# Designing a nanobody against a bacterial ASCH domain-containing protein

The target is a bacterial ASCH domain-containing protein: MLLLPIKRKWFQMILTGEKREEYREIKPYWTKRILRELGYPEEHWEGIKECLIETSTGRSFLVHFRNGYGNNVPEFIAECHLSIGKGKEEWGAKQNVEYFVFHIERITWSATRGII

The starting nanobody, numbered sequentially rather than by an antibody scheme: EVQLVESGGGLVQPGGSLTLSCAASGSTISGYFMAWYRQAPGKKRELVAGILPNGGTVYADSVKGRFTISRDNAKNSVYLQMNSLRAEDTAVYYCAVNINTGYNRDHWGQGTLVTVSS

Here is the predicted structure of the unmutated complex.
Amino acid sequence: MLLLPIKRKWFQMILTGEKREEYREIKPYWTKRILRELGYPEEHWEGIKECLIETSTGRSFLVHFRNGYGNNVPEFIAECHLSIGKGKEEWGAKQNVEYFVFHIERITWSATRGII
Amino acid sequence: EVQLVESGGGLVQPGGSLTLSCAASGSTISGYFMAWYRQAPGKKRELVAGILPNGGTVYADSVKGRFTISRDNAKNSVYLQMNSLRAEDTAVYYCAVNINTGYNRDHWGQGTLVTVSS
């Protein structure tokens, strides 16, 4: 299951339903991990990228979100779809940056450790 | 466990056409990236074509415009239409899927031989 660390502000906003997307810049570290999670070959990344611009993968997958590292941090699991595009500045995206956009469909499990 | 069975390979003249089929069983493939790979003697296995769950397709440059991948989710099957075949297309063709359940696990068929020869 793909693991995404997130800052406390964004963690809380997602759990309250205020924020419905999470972002990762298109960099080798995230590209490798995301393509592996989806079962997409990295050697054909450029063609795969074109297929995802402004278009959902057509498949939901589970993502594990954590606020920190270690054994007892706040965390949740969500069903997500992936696309490539711009993010929303009010949800932490920078202007003119292309992102992997995780569209959060549903929280399936959470352990908030009291931060909500 | 998913099983993949390729068919449709054979001997064909240059400029000819073949359609390869890949039937999946044991799991549905509709939500996964499906691919055709090929391996010629003495060469590395290479991706030929792939199809995403959303219907998007990718092709190796060497086959672009000649080969078409398609999916029939109702038949749990993937196809490769190969047109304008060349001697360089001679290889064993494999169907593949990655059904990730916490580990990166590729599933492969046993392959079907395509020979393009005069």

Every structure and binding effect described here is a computational prediction, not a laboratory measurement.

## 1. L52Y and N54V

Are L52Y and N54V, both in CDR2, likely to strengthen binding? No, they probably weaken it greatly.

In the starting binder, Leu52 nestles among target Tyr40, Ile48, Cys51 and Leu52, while Asn54 hydrogen-bonds to the target backbone at Cys51 and Ser56. Tyrosine may crowd that hydrophobic patch, and valine's side chain cannot form hydrogen bonds, but the variant cannot be placed reliably enough to check either idea. The starting sequence remains the working design.

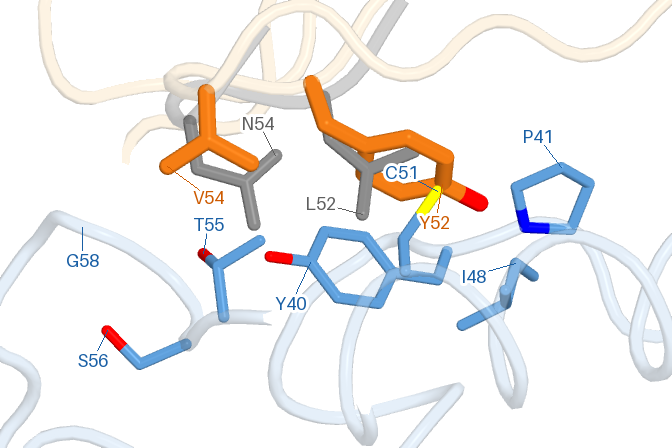
L52Y and N54V, with old side chains in gray, new ones in orange, and target residues including Tyr40, Ile48, Cys51 and Ser56 in blue. Dashes in these pictures mark polar contacts in a single prediction; the text counts only contacts that most of the models share.

## 2. L52V and N54F

How would you characterise the effect of L52V with N54F? Unfavourable: predicted binding suffers.

With no dependable model of this complex, we can only reason from what is removed. Valine may be too short to fill leucine's place, and phenylalanine gives up the amide that bonds to the target backbone. Neither change is kept.

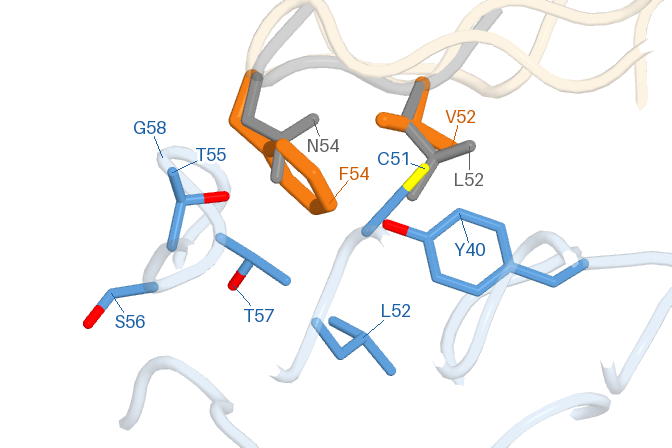
N54F and L52V, shown with target Tyr40, Cys51, Leu52 and Thr55 through Gly58.

## 3. F33P and G102R

Do F33P and G102R weaken the interaction? Yes, they are predicted to, and both are set aside.

Binder Phe33, in CDR1, rests against target Tyr40 and Pro41, whereas Gly102 in CDR3 only grazes target Met1. Proline could shrink the hydrophobic contact and distort the backbone, or arginine could restrict CDR3. The variant's position on the target is too uncertain to tell.

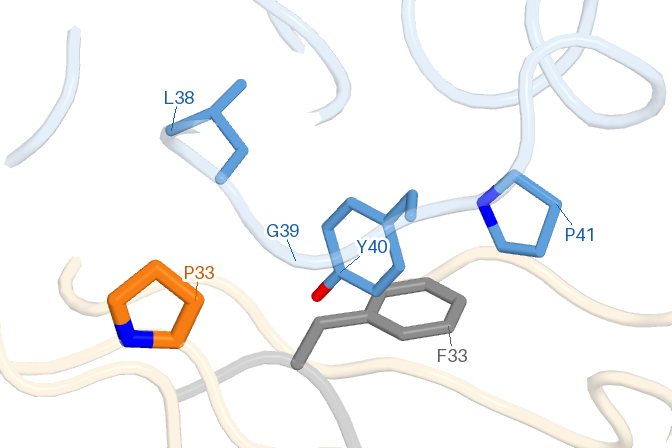
F33P, shown with target Leu38, Gly39, Tyr40 and Pro41.

## 4. G31W and V58D

Do G31W and V58D hurt or help? They hurt predicted binding badly, so we stay with the starting design.

Gly31 in CDR1 just brushes target Arg59, and Val58 in CDR2 lies against the target helix at Gly47 and Ile48. No trustworthy arrangement emerges for the variant. A charge on that nonpolar surface is plausibly costly, though tryptophan's bulk could also be responsible.

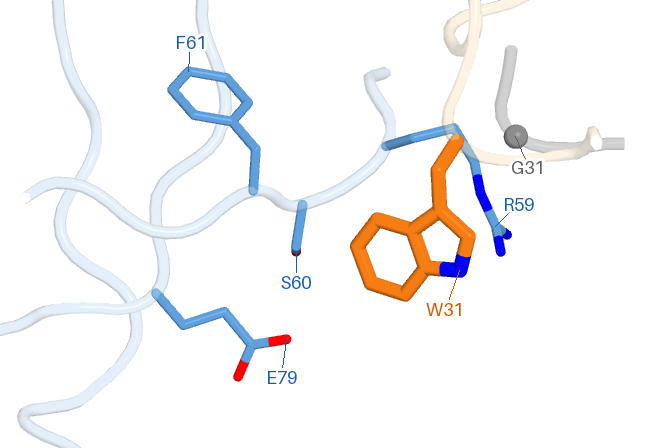
G31W, shown with target Arg59, Ser60, Phe61 and Glu79.

## 5. P53D and V58Y

Gain, loss or no difference from P53D with V58Y? A predicted gain.

In CDR2, Pro53 leans on target Tyr40 and Arg59. Aspartate instead hydrogen-bonds to that tyrosine and to the target backbone at Gly58 and Arg59, and a carboxylate is a natural partner for a loop's exposed backbone NH groups. Binder Tyr58 touches target Gly47 but lacks valine's contact with Ile48, and binder Leu47 loses touch with target Pro41.

The new hydrogen bonds may outweigh the lost packing, although this pair alone cannot apportion the credit. Both changes enter the working design.

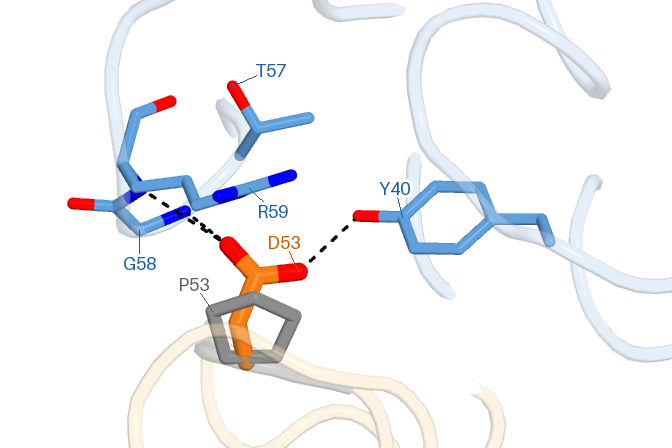
P53D, shown with target Tyr40, Thr57, Gly58 and Arg59.

## 6. F33L and T101S

If only improved binding counts, does F33L with T101S qualify? It does: computed binding rises sharply.

Binder Leu33 keeps phenylalanine's contacts with target Tyr40 and Pro41 and also reaches Ile48. In CDR3, Thr101 skims target Arg36 through Gly39, while serine makes no lasting contact. Elsewhere, binder Tyr58 gains a hydrogen bond to target His44.

A branched side chain may fit this patch better than a flat ring, letting its neighbours settle, but serine could contribute too. Both changes join P53D and V58Y in the working design.

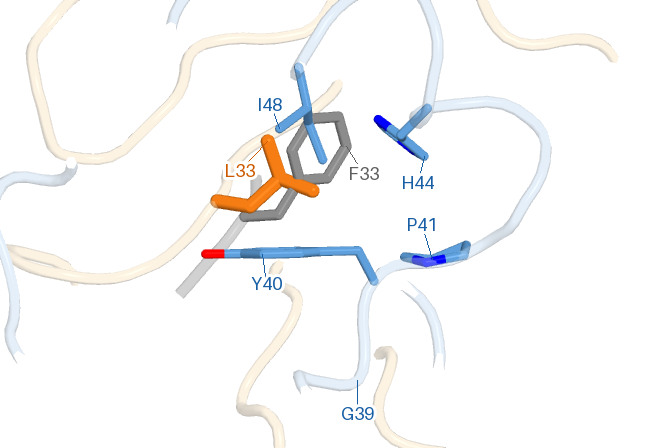
F33L, shown with target Gly39, Tyr40, Pro41, His44 and Ile48.

## 7. Y32F and N100Q

Are Y32F and N100Q likely to strengthen binding? No, they are probably neutral.

In the working design, Tyr32 of CDR1 has no persistent target contact, and phenylalanine only brushes target Arg59. In CDR3, replacing Asn100 with the longer glutamine trades contact with target Gly39 for contact with Arg59. That looks like an even exchange, and neither change is adopted.

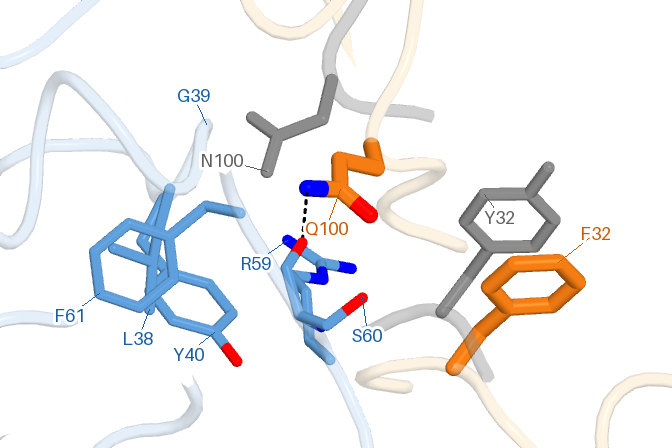
N100Q and Y32F, shown with target Leu38 through Tyr40 and Arg59 through Phe61.

## 8. N54T and T57D

What effect do N54T and T57D have? An unfavourable one: modelled binding declines, and both are dropped.

Binder Asn54 bonds to the backbone of target Cys51 and Ser56, but threonine merely grazes target Thr57 and Gly58. Binder Leu52 also loses target Ile48 and Leu52, and binder Asp53 loses its bond to target Gly58. Binder position 57 hardly meets target Cys51 before or after. Threonine, though polar, may lack the amide's reach and geometry.

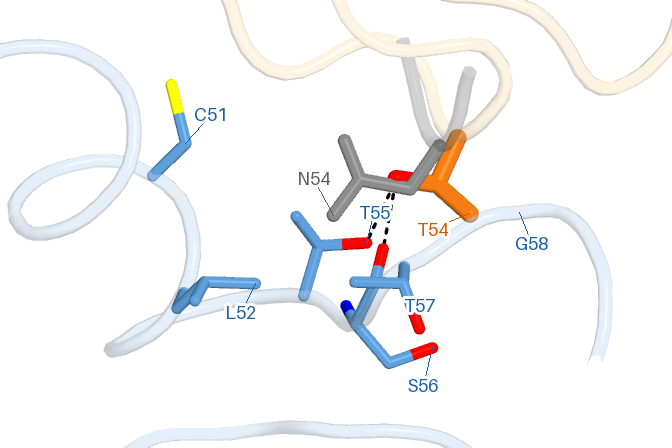
N54T, shown with target Cys51, Leu52 and Thr55 through Gly58.

## 9. Y32F and T57K

Do Y32F and T57K weaken the interaction? No, it is predicted to be essentially unaffected.

Binder Phe32 again makes glancing contact with target Arg59. Lysine at binder position 57, like threonine, scarcely reaches target Cys51. Both positions seem to sit at the rim, where these side chains add little. The working design stands.

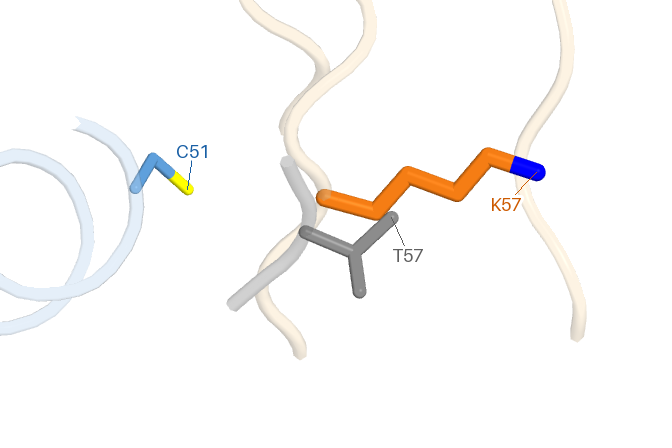
T57K, shown with target Cys51.

## 10. D53L and N98V

Would you say D53L and N98V help or hurt? They are expected to hurt binding severely, and are not kept.

Binder Asp53 hydrogen-bonds to the backbone of target Gly58 and Arg59, and Asn98 in CDR3 to that of target Gly39. Hydrocarbon side chains cannot supply such bonds. That is a plausible cause, although the variant yields no reliable complex to inspect.

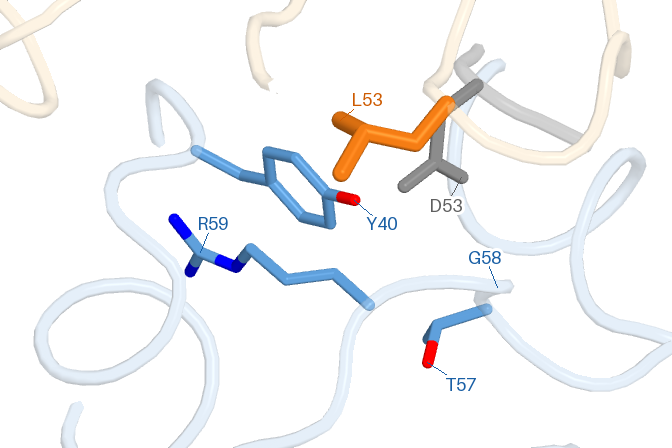
D53L, shown with target Tyr40, Thr57, Gly58 and Arg59.

## 11. D53P and N100R

Is D53P with N100R a gain, a loss or neither? A large predicted loss.

Restoring proline at binder position 53 removes the bonds to target Gly58 and Arg59, leaving a faint touch on Tyr40. Binder Arg100 only skims target Gly39, where asparagine sits snugly, and binder Asn54 loses contact with target Thr57. This supports a role for Asp53, though arginine may share the blame. Neither change goes forward.

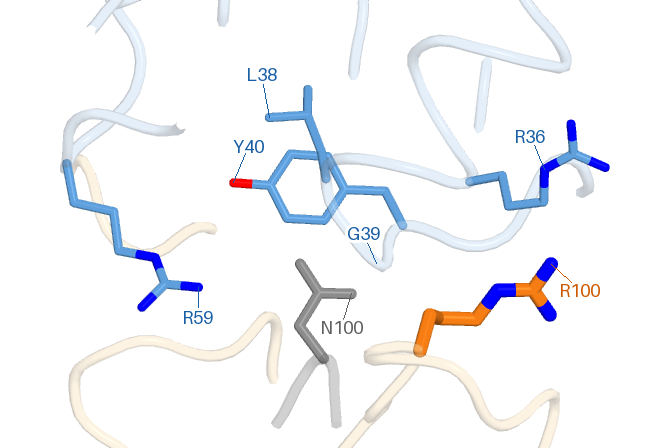
N100R, shown with target Arg36, Leu38, Gly39, Tyr40 and Arg59.

## 12. Y58V and D106Q

Suppose you can afford only variants that improve binding: does Y58V with D106Q qualify? It doesn't; predicted binding falls steeply, and the working design stays.

Valine at binder position 58 still contacts target His44, Gly47 and Ile48, but cannot make tyrosine's hydrogen bond to His44. The binder's framework Tyr37 also loses its bond to that histidine, and binder Leu52 parts from target Leu52. Position 106 in CDR3 has no stable target contact either way, so the lost bonds around His44 are the likelier explanation.

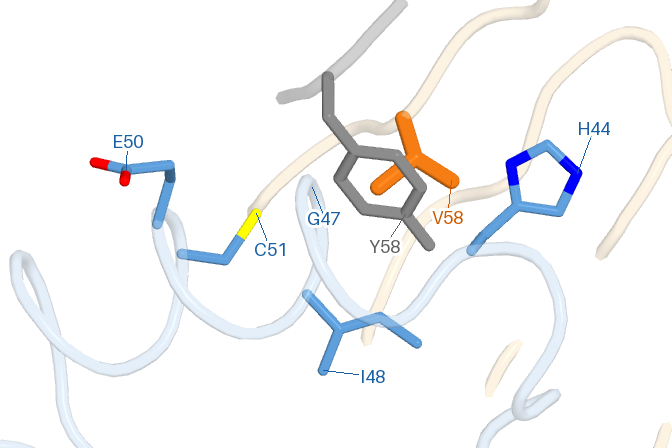
Y58V, shown with target His44, Gly47, Ile48, Glu50 and Cys51.

## 13. N54D and Y58I

Should we expect stronger binding from N54D and Y58I? No, it is predicted to be much weaker, and both are discarded.

Aspartate resembles binder Asn54 in shape, but its side chain cannot donate hydrogen bonds to backbone carbonyls. Isoleucine lacks the hydroxyl that binder Tyr58 can offer target His44. Either could matter, and the variant's placement is too doubtful to decide.

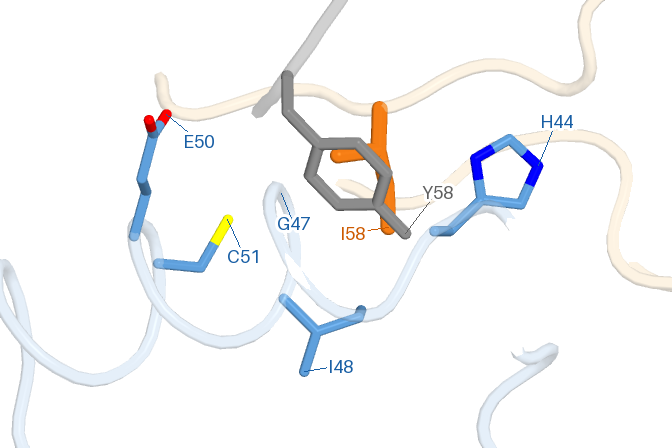
Y58I, shown with target His44, Gly47, Ile48, Glu50 and Cys51.

## 14. G31K and L52Y

How do G31K and L52Y affect binding? Very unfavourably, by prediction, so neither is retained.

Binder Tyr52 keeps leucine's contacts with target Tyr40, Ile48, Cys51 and Leu52, and even adds a hydrogen bond to Tyr40. Binder Lys31, like glycine, only grazes target Arg59, while binder Asp53 loses its bond to that residue's backbone. These contacts do not readily explain so large a drop, though the bigger ring may strain CDR2.

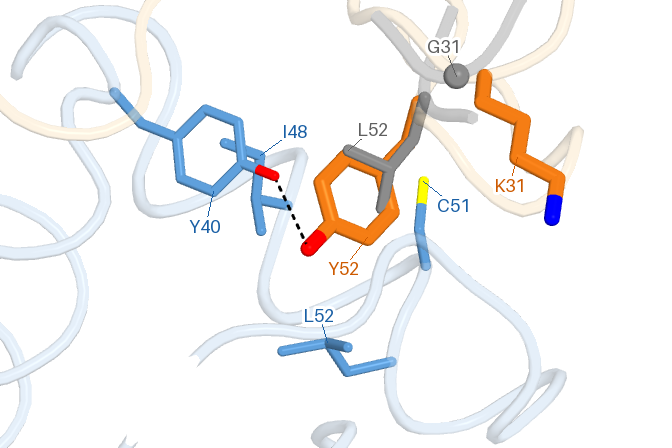
L52Y and G31K, shown with target Tyr40, Ile48, Cys51 and Leu52.

## 15. L33Q and R105T

Do L33Q and R105T loosen the interaction? Yes, the modelled interaction weakens.

Binder Gln33 holds on to target Tyr40 and Pro41 but loses Ile48. Binder Leu52 separates from target Leu52, and binder Asn54 shifts a backbone bond from target Cys51 to Thr55. Position 105 in CDR3 makes no sustained contact as either residue. A polar amide probably suits this hydrophobic patch less well than leucine, and we keep the working design.

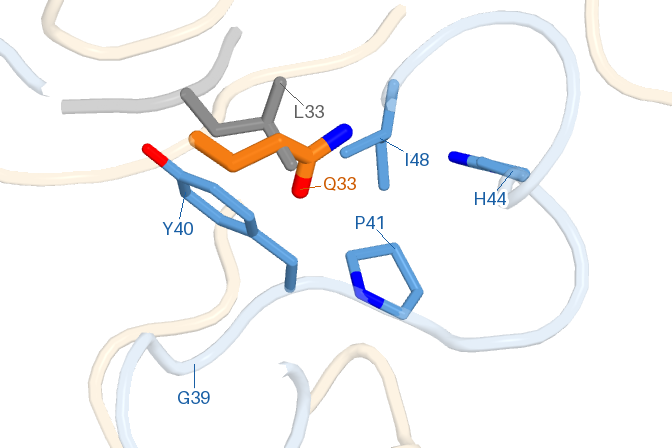
L33Q, shown with target Gly39, Tyr40, Pro41, His44 and Ile48.

## 16. N54Y and D106I

Do N54Y and D106I help or hurt? They hurt predicted binding, and are left out.

Binder Tyr54 lies against target Gly58 and Arg59, giving up asparagine's bonds to Cys51 and Ser56. Binder Asp53 loses its backbone bonds too, and binder Leu52 loses target Leu52. In CDR3, Ile106 and Asn98 gain contact with target Pro41, but this packing apparently cannot replace the hydrogen bonds.

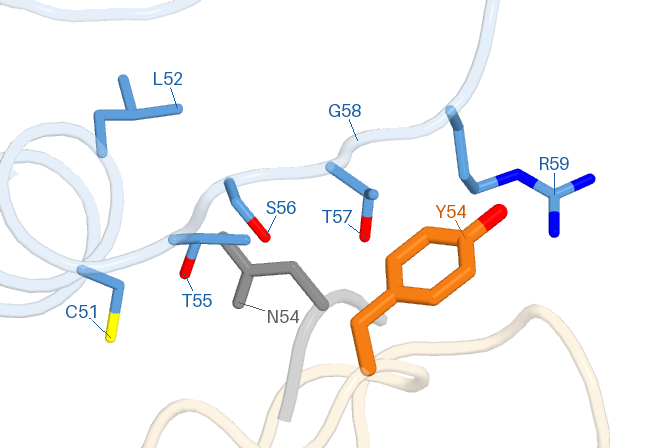
N54Y, shown with target Cys51, Leu52 and Thr55 through Arg59.

## The resulting design

The best design is variant 6, which carries F33L, P53D, V58Y and T101S. It is predicted to bind far better than the starting nanobody, and its interface is modelled with confidence.

Its sequence: EVQLVESGGGLVQPGGSLTLSCAASGSTISGYLMAWYRQAPGKKRELVAGILDNGGTYYADSVKGRFTISRDNAKNSVYLQMNSLRAEDTAVYYCAVNINSGYNRDHWGQGTLVTVSS

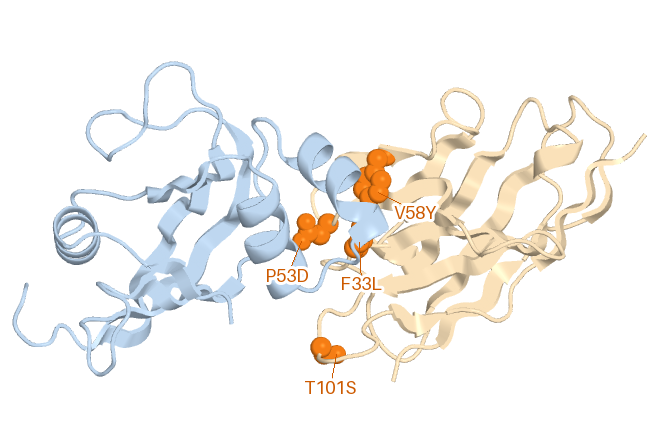
The whole final complex, with the target in pale blue, the binder in pale orange and the side chains that differ from the start as orange spheres.

## What does this target want from a binder?

Because the changes come in pairs, preferences at single positions are inferences. On the hydrophobic patch around target Tyr40 and Ile48, the predictions favour medium-sized aliphatic side chains: leucine at binder positions 33 and 52.

Along the target's loops, they favour short polar side chains that bond to backbone. Binder Asp53 serves target Gly58 and Arg59, binder Asn54 bridges target Ser56 and the helical Cys51, and binder Asn98 holds target Gly39. At target His44, they favour a tyrosine at binder position 58 that both packs and hydrogen-bonds, supported by framework Tyr37 and Leu47.

The changes tried at binder positions 32, 57 and 100 bring no predicted gain. The predictions argue against proline or glutamine at 33, tyrosine or valine at 52, nonpolar residues at 53 or 98, and giving up Tyr58. They also favour leaving Asn54 alone, since every variant that replaces it is expected to bind less well.